Recognition of a UBC core domain by a helical minibinder

The target was a UBC core domain-containing protein from the nematode Caenorhabditis nigoni. The binder was an 84-residue helical miniprotein.

Target sequence: MFDADTSLAKFLNDVECATSIYAFEIVDEEQKELKMMLATGDTTPYAGAVYEVVFRFPESYPFGVPHATFGSPIWNTWVHPVNKQVHFDDSQTWNVVDSLAYVEGLIQKPDMDEFSTFFRVARFWAGVYGHR

Starting binder: MSERDREYLRRLEEIKEGLNELQRAMFGMAIDKVKRALESDRERGVEIARRVIKRLESFIESDEDEELREVARRILEVLREIAA

The site lay along a target helix bearing Thr117, Arg120, Val121, Arg123, Phe124, Trp125, Gly127, Val128 and Tyr129, beside the loop residues Pro73, Trp75, Pro81 and Gly130. All structures and changes in binding described here came from computation, not experiment. Each candidate was compared with the parent, the best design up to that point, beginning with a binder that had no reliably modelled pose.

The first candidate combined L22F and K33S in binder helix 2 with V52K in helix 3, and scored below the parent. Neither design settled on the target, so no contacts could account for the difference.

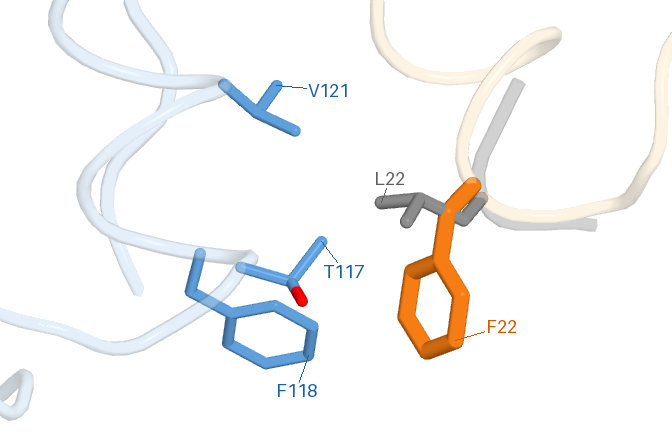
L22F near target Thr117, Phe118 and Val121, with the old side chain gray, the new one orange and target residues blue. Throughout, dashed lines are the polar contacts of just the one model drawn; the text goes by what most predictions agree on, which may be fewer bonds.

L22R alone also scored below the parent. A hydrophobic side chain became a positively charged one, but the pose remained uncertain and offered no explanation.

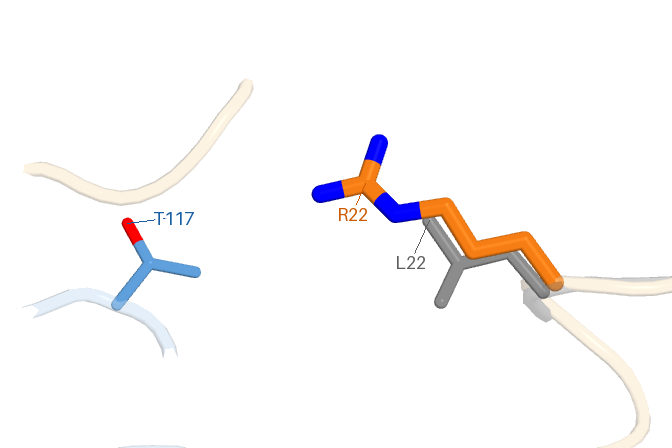
L22R near target Thr117, with the old binder laid onto the new pose.

E64D, in the loop after helix 3, scored level with the parent. Shortening the side chain preserved its charge and left the binder's placement unresolved.

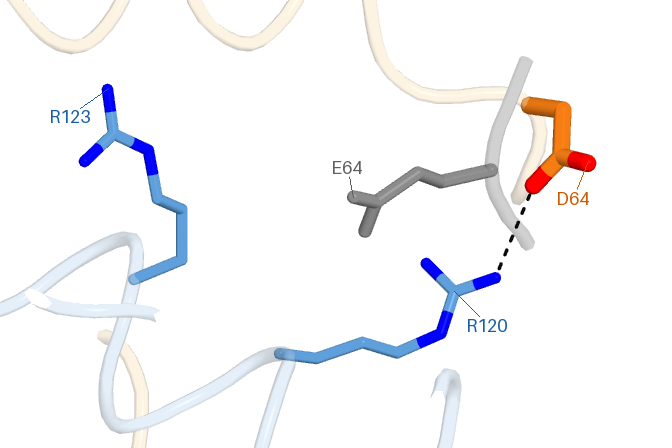
E64D near target Arg120 and Arg123.

Next door, D63E made no appreciable difference to the score. The longer Glu63 formed a modelled salt bridge with target Arg120, but the substitution was not kept.

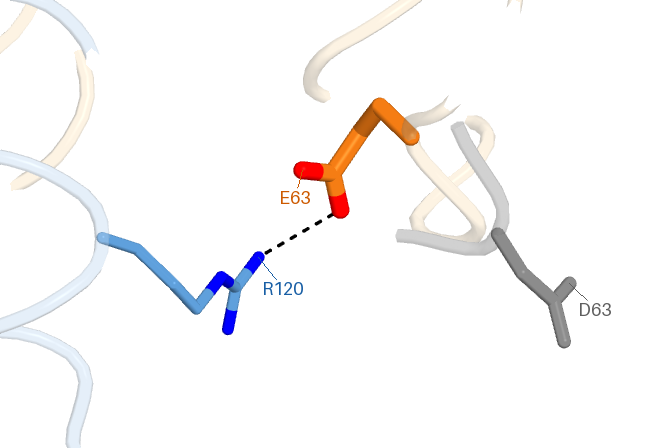
D63E near target Arg120.

S62E, at the end of helix 3, scored far above the parent and took its place. The binder now had a well-defined pose, with helices 2 and 3 against the target and its Asp63 paired with target Arg120. Glu62 itself only grazed target Arg123, too little to explain the gain, although added negative charge plausibly suited the two arginines.

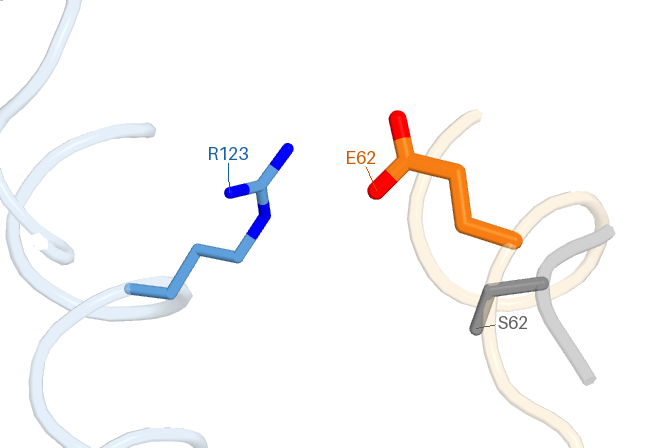
S62E near target Arg123.

With M29I in helix 2 and R51K and R55K in helix 3, the next candidate fell far below the new parent and lost its defined pose. Met29 had packed against target Pro73, Trp125 and Tyr129, while Arg51 had brushed Val128. Arg55 had lain on Phe124, Gly127 and Val128, close to the like charge of target Arg123. Branched isoleucine may have fitted the rings less well than flexible methionine, but the three effects could not be separated.

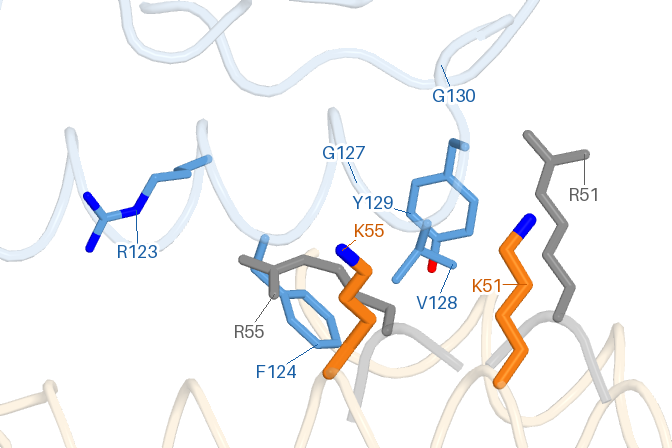
R55K and R51K near target Arg123, Phe124, Gly127, Val128, Tyr129 and Gly130.

A25L, in helix 2, scored below the parent. Leucine retained alanine's packing on target Trp75 and its backbone hydrogen bond to Trp125, and also reached Val121. The extra hydrophobic contact brought no predicted benefit, and the contacts did not reveal why.

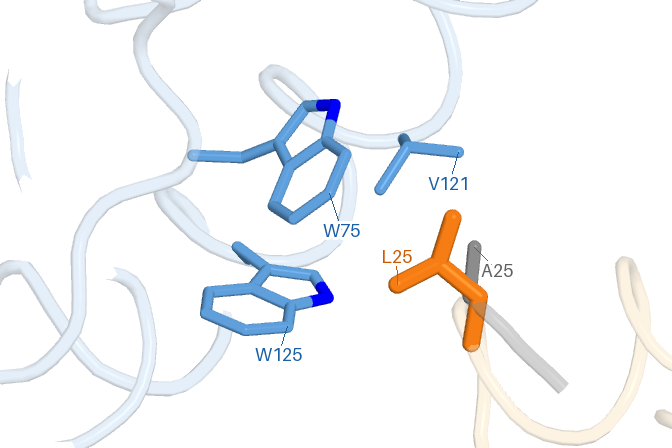
A25L near target Trp75, Val121 and Trp125.

K54P and R55Q in helix 3, together with D63E, scored far above the parent, and all three were carried forward. Gln55 kept the packing on target Phe124, Gly127 and Val128 without placing a positive charge beside Arg123. Glu63 preserved the salt bridge to Arg120, packed against that residue and Thr117, and hydrogen-bonded to Thr117. Neither lysine nor proline at position 54 made lasting contact with the target.

Helix 2 also adjusted. Binder Met26 traded packing on target Arg120 for Trp75 and took over the backbone hydrogen bond to Trp125 from Ala25. Binder Ala30 gained contact with Phe124, while Leu22 left Thr117. Relief of charge repulsion and the longer reach of Glu63 were both plausible contributors, but no substitution was isolated in this parent.

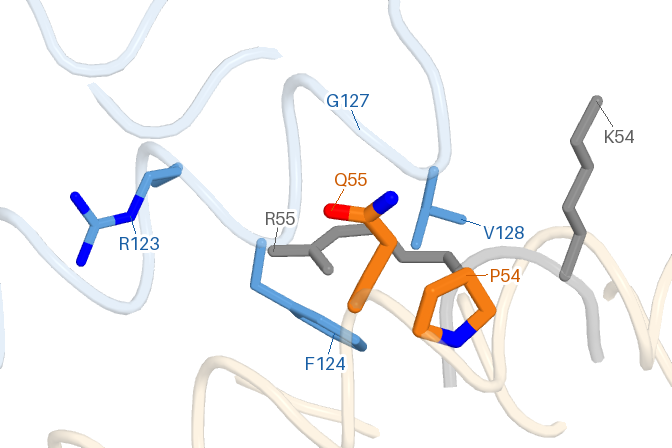
R55Q and K54P near target Arg123, Phe124, Gly127 and Val128.

Q55G dropped the score far below the parent's. Glycine only skimmed target Phe124, Gly127 and Val128, where glutamine had packed. Binder Met26 lost Trp75, Ala30 lost Phe124, and Arg51 lost its hydrogen bond to the backbone of Gly127. The side chain at 55 thus appeared to help seat both helices, though glycine may also have weakened helix 3 itself.

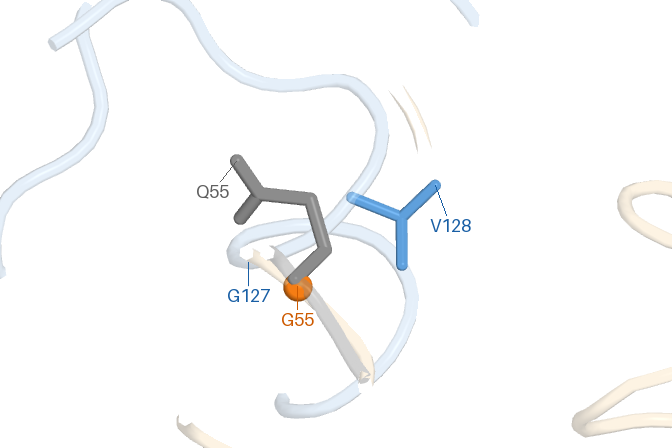
Q55G near target Gly127 and Val128, with the old binder laid onto the new pose.

A candidate carrying M29D, R51F and Q55F scored far below the parent, with no dependable pose. Aspartate put a charge where methionine had met target Pro73, Trp125 and Tyr129. Phenylalanine at 51 could not replace arginine's hydrogen bonds to the backbone of Gly127, Val128 and Gly130, at the end of the target helix, where exposed carbonyls typically welcome donors. A rigid ring also replaced the well-packed Gln55. Any of these could have contributed.

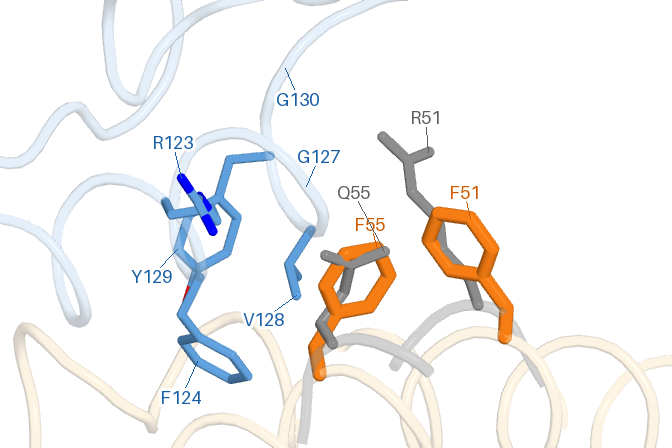
Q55F and R51F near target Arg123, Phe124, Gly127, Val128, Tyr129 and Gly130.

M26L, in helix 2, scored far below the parent as well. Methionine had packed on target Trp75 and Val121, with its backbone hydrogen-bonded to Trp125, whereas leucine left the pose uncertain. Since both are hydrophobic and similar in size, the unbranched shape of methionine probably mattered.

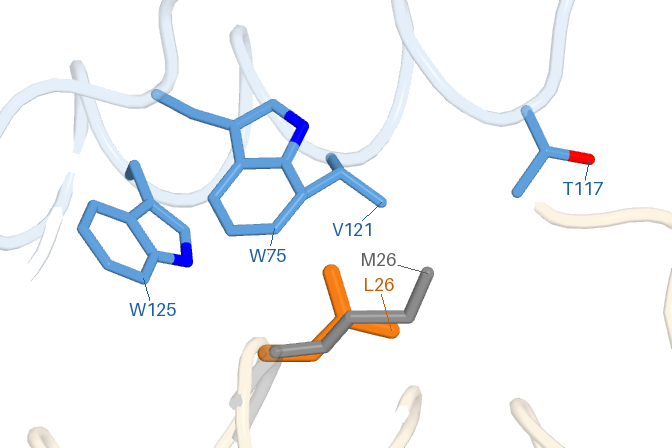
M26L near target Trp75, Thr117, Val121 and Trp125.

Three substitutions in helix 3, R51I, L56W and F59K, put the score far below the parent's. The binder shifted, and Ile51 made no persistent contact in place of arginine's hydrogen bonds. Trp56 only grazed target Phe124 and Val128, whereas leucine had packed on Phe124. Lys59 lay on Gly127 and Val128, away from the Arg120 and Val121 that phenylalanine had covered. In helix 2, Met26 moved from target Trp75 to Arg120, Ala30 lost Phe124, and Ala25 reached Val121 and regained the hydrogen bond to Trp125. The loss could not be assigned to any one substitution.

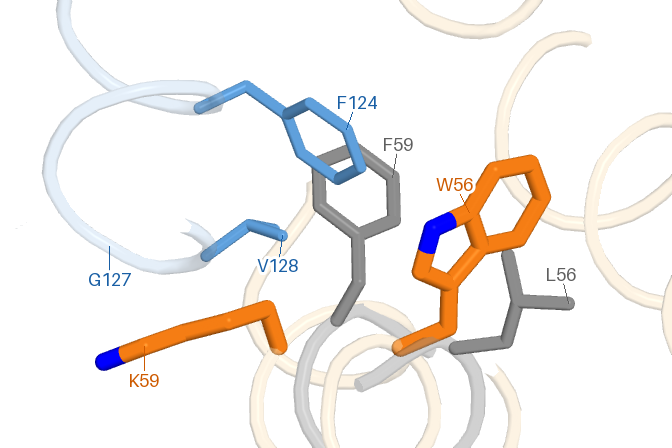
F59K and L56W near target Phe124, Gly127 and Val128, with the old binder laid onto the new pose.

Reversing a loop charge with E64K left the score essentially unchanged, and the parent stayed. Glutamate and lysine each made only glancing contact with target Arg120, suggesting that position 64 was too peripheral for its charge to matter.

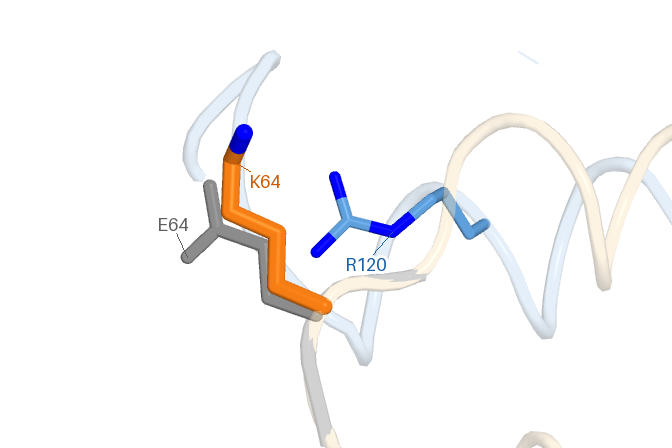
E64K near target Arg120.

L56K scored far below the parent. Leu56 had packed on target Phe124, and with lysine the binder no longer found a convincing pose. Burying a charge against that ring, between the binder's helices, was a likely cost.

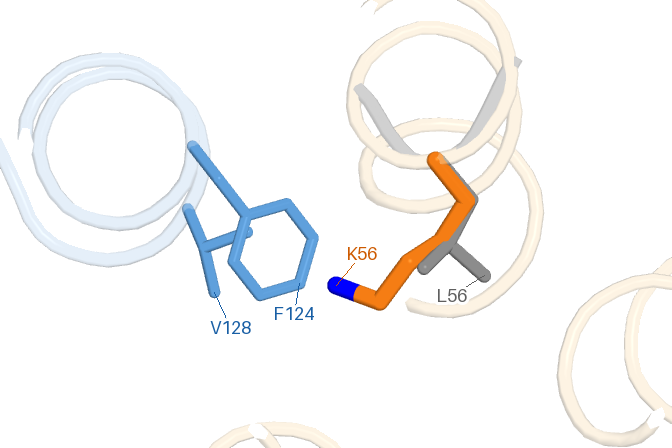
L56K near target Phe124 and Val128, with the variant laid onto the earlier design's pose.

For E63A, the score came out far below the parent's. Alanine could supply neither the salt bridge to target Arg120 nor the hydrogen bond to Thr117, and the pose became unreliable. The acidic side chain evidently helped anchor this end of the modelled interface.

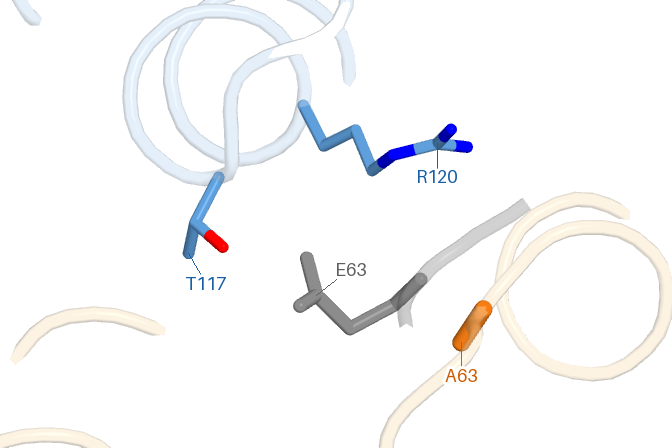
E63A near target Thr117 and Arg120.

A25E scored about even with the parent and was not retained. Glutamate packed on target Trp75 just as alanine had. This tolerance made size alone a doubtful explanation for the earlier leucine result, though the parents differed.

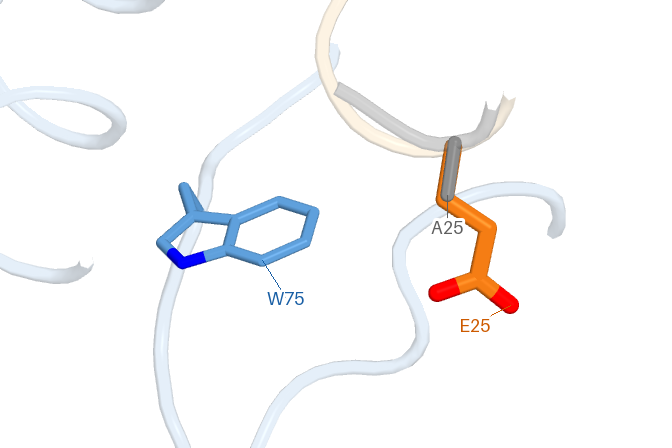
A25E near target Trp75.

The best design therefore carried K54P, R55Q, S62E and D63E. It scored far above the starting binder and had a confidently predicted interface.

Final binder: MSERDREYLRRLEEIKEGLNELQRAMFGMAIDKVKRALESDRERGVEIARRVIPQLESFIEEEEDEELREVARRILEVLREIAA

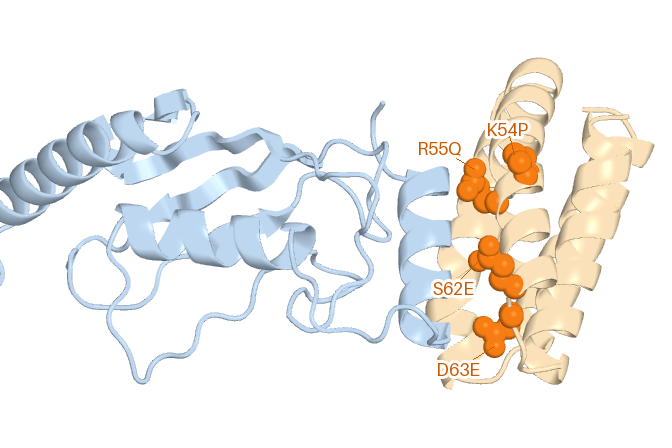
The final complex, with the target pale blue, the binder pale orange and side chains that differ from the start as orange spheres.

The predictions favored a hydrophobic center with polar anchors at either end. Target Phe124 was covered by binder Phe27, Ala30, Val52, Gln55 and Leu56. Binder Met26 lay on Trp75 and Val121, Met29 on Pro73, Trp125 and Tyr129, Lys33 on Val128 and Tyr129, and Phe59 on Arg120 and Val121. At one end, acidic Glu62 and Glu63 formed salt bridges with target Arg123 and Arg120, respectively. At the other, binder Arg51 hydrogen-bonded to the target backbone.

Single substitutions most clearly supported unbranched methionine at 26, a side chain able to pack at 55, nonpolar leucine at 56 and glutamate at both 62 and 63. The case for Met29, Arg51 and Phe59, and for a neutral residue at 55, rested on modelled contacts and combined substitutions. Position 64 tolerated either charge, and position 25 accepted alanine or glutamate. The predictions argued against leucine at 25 or 26, glycine at 55, lysine at 56 and removal of the acid at 63.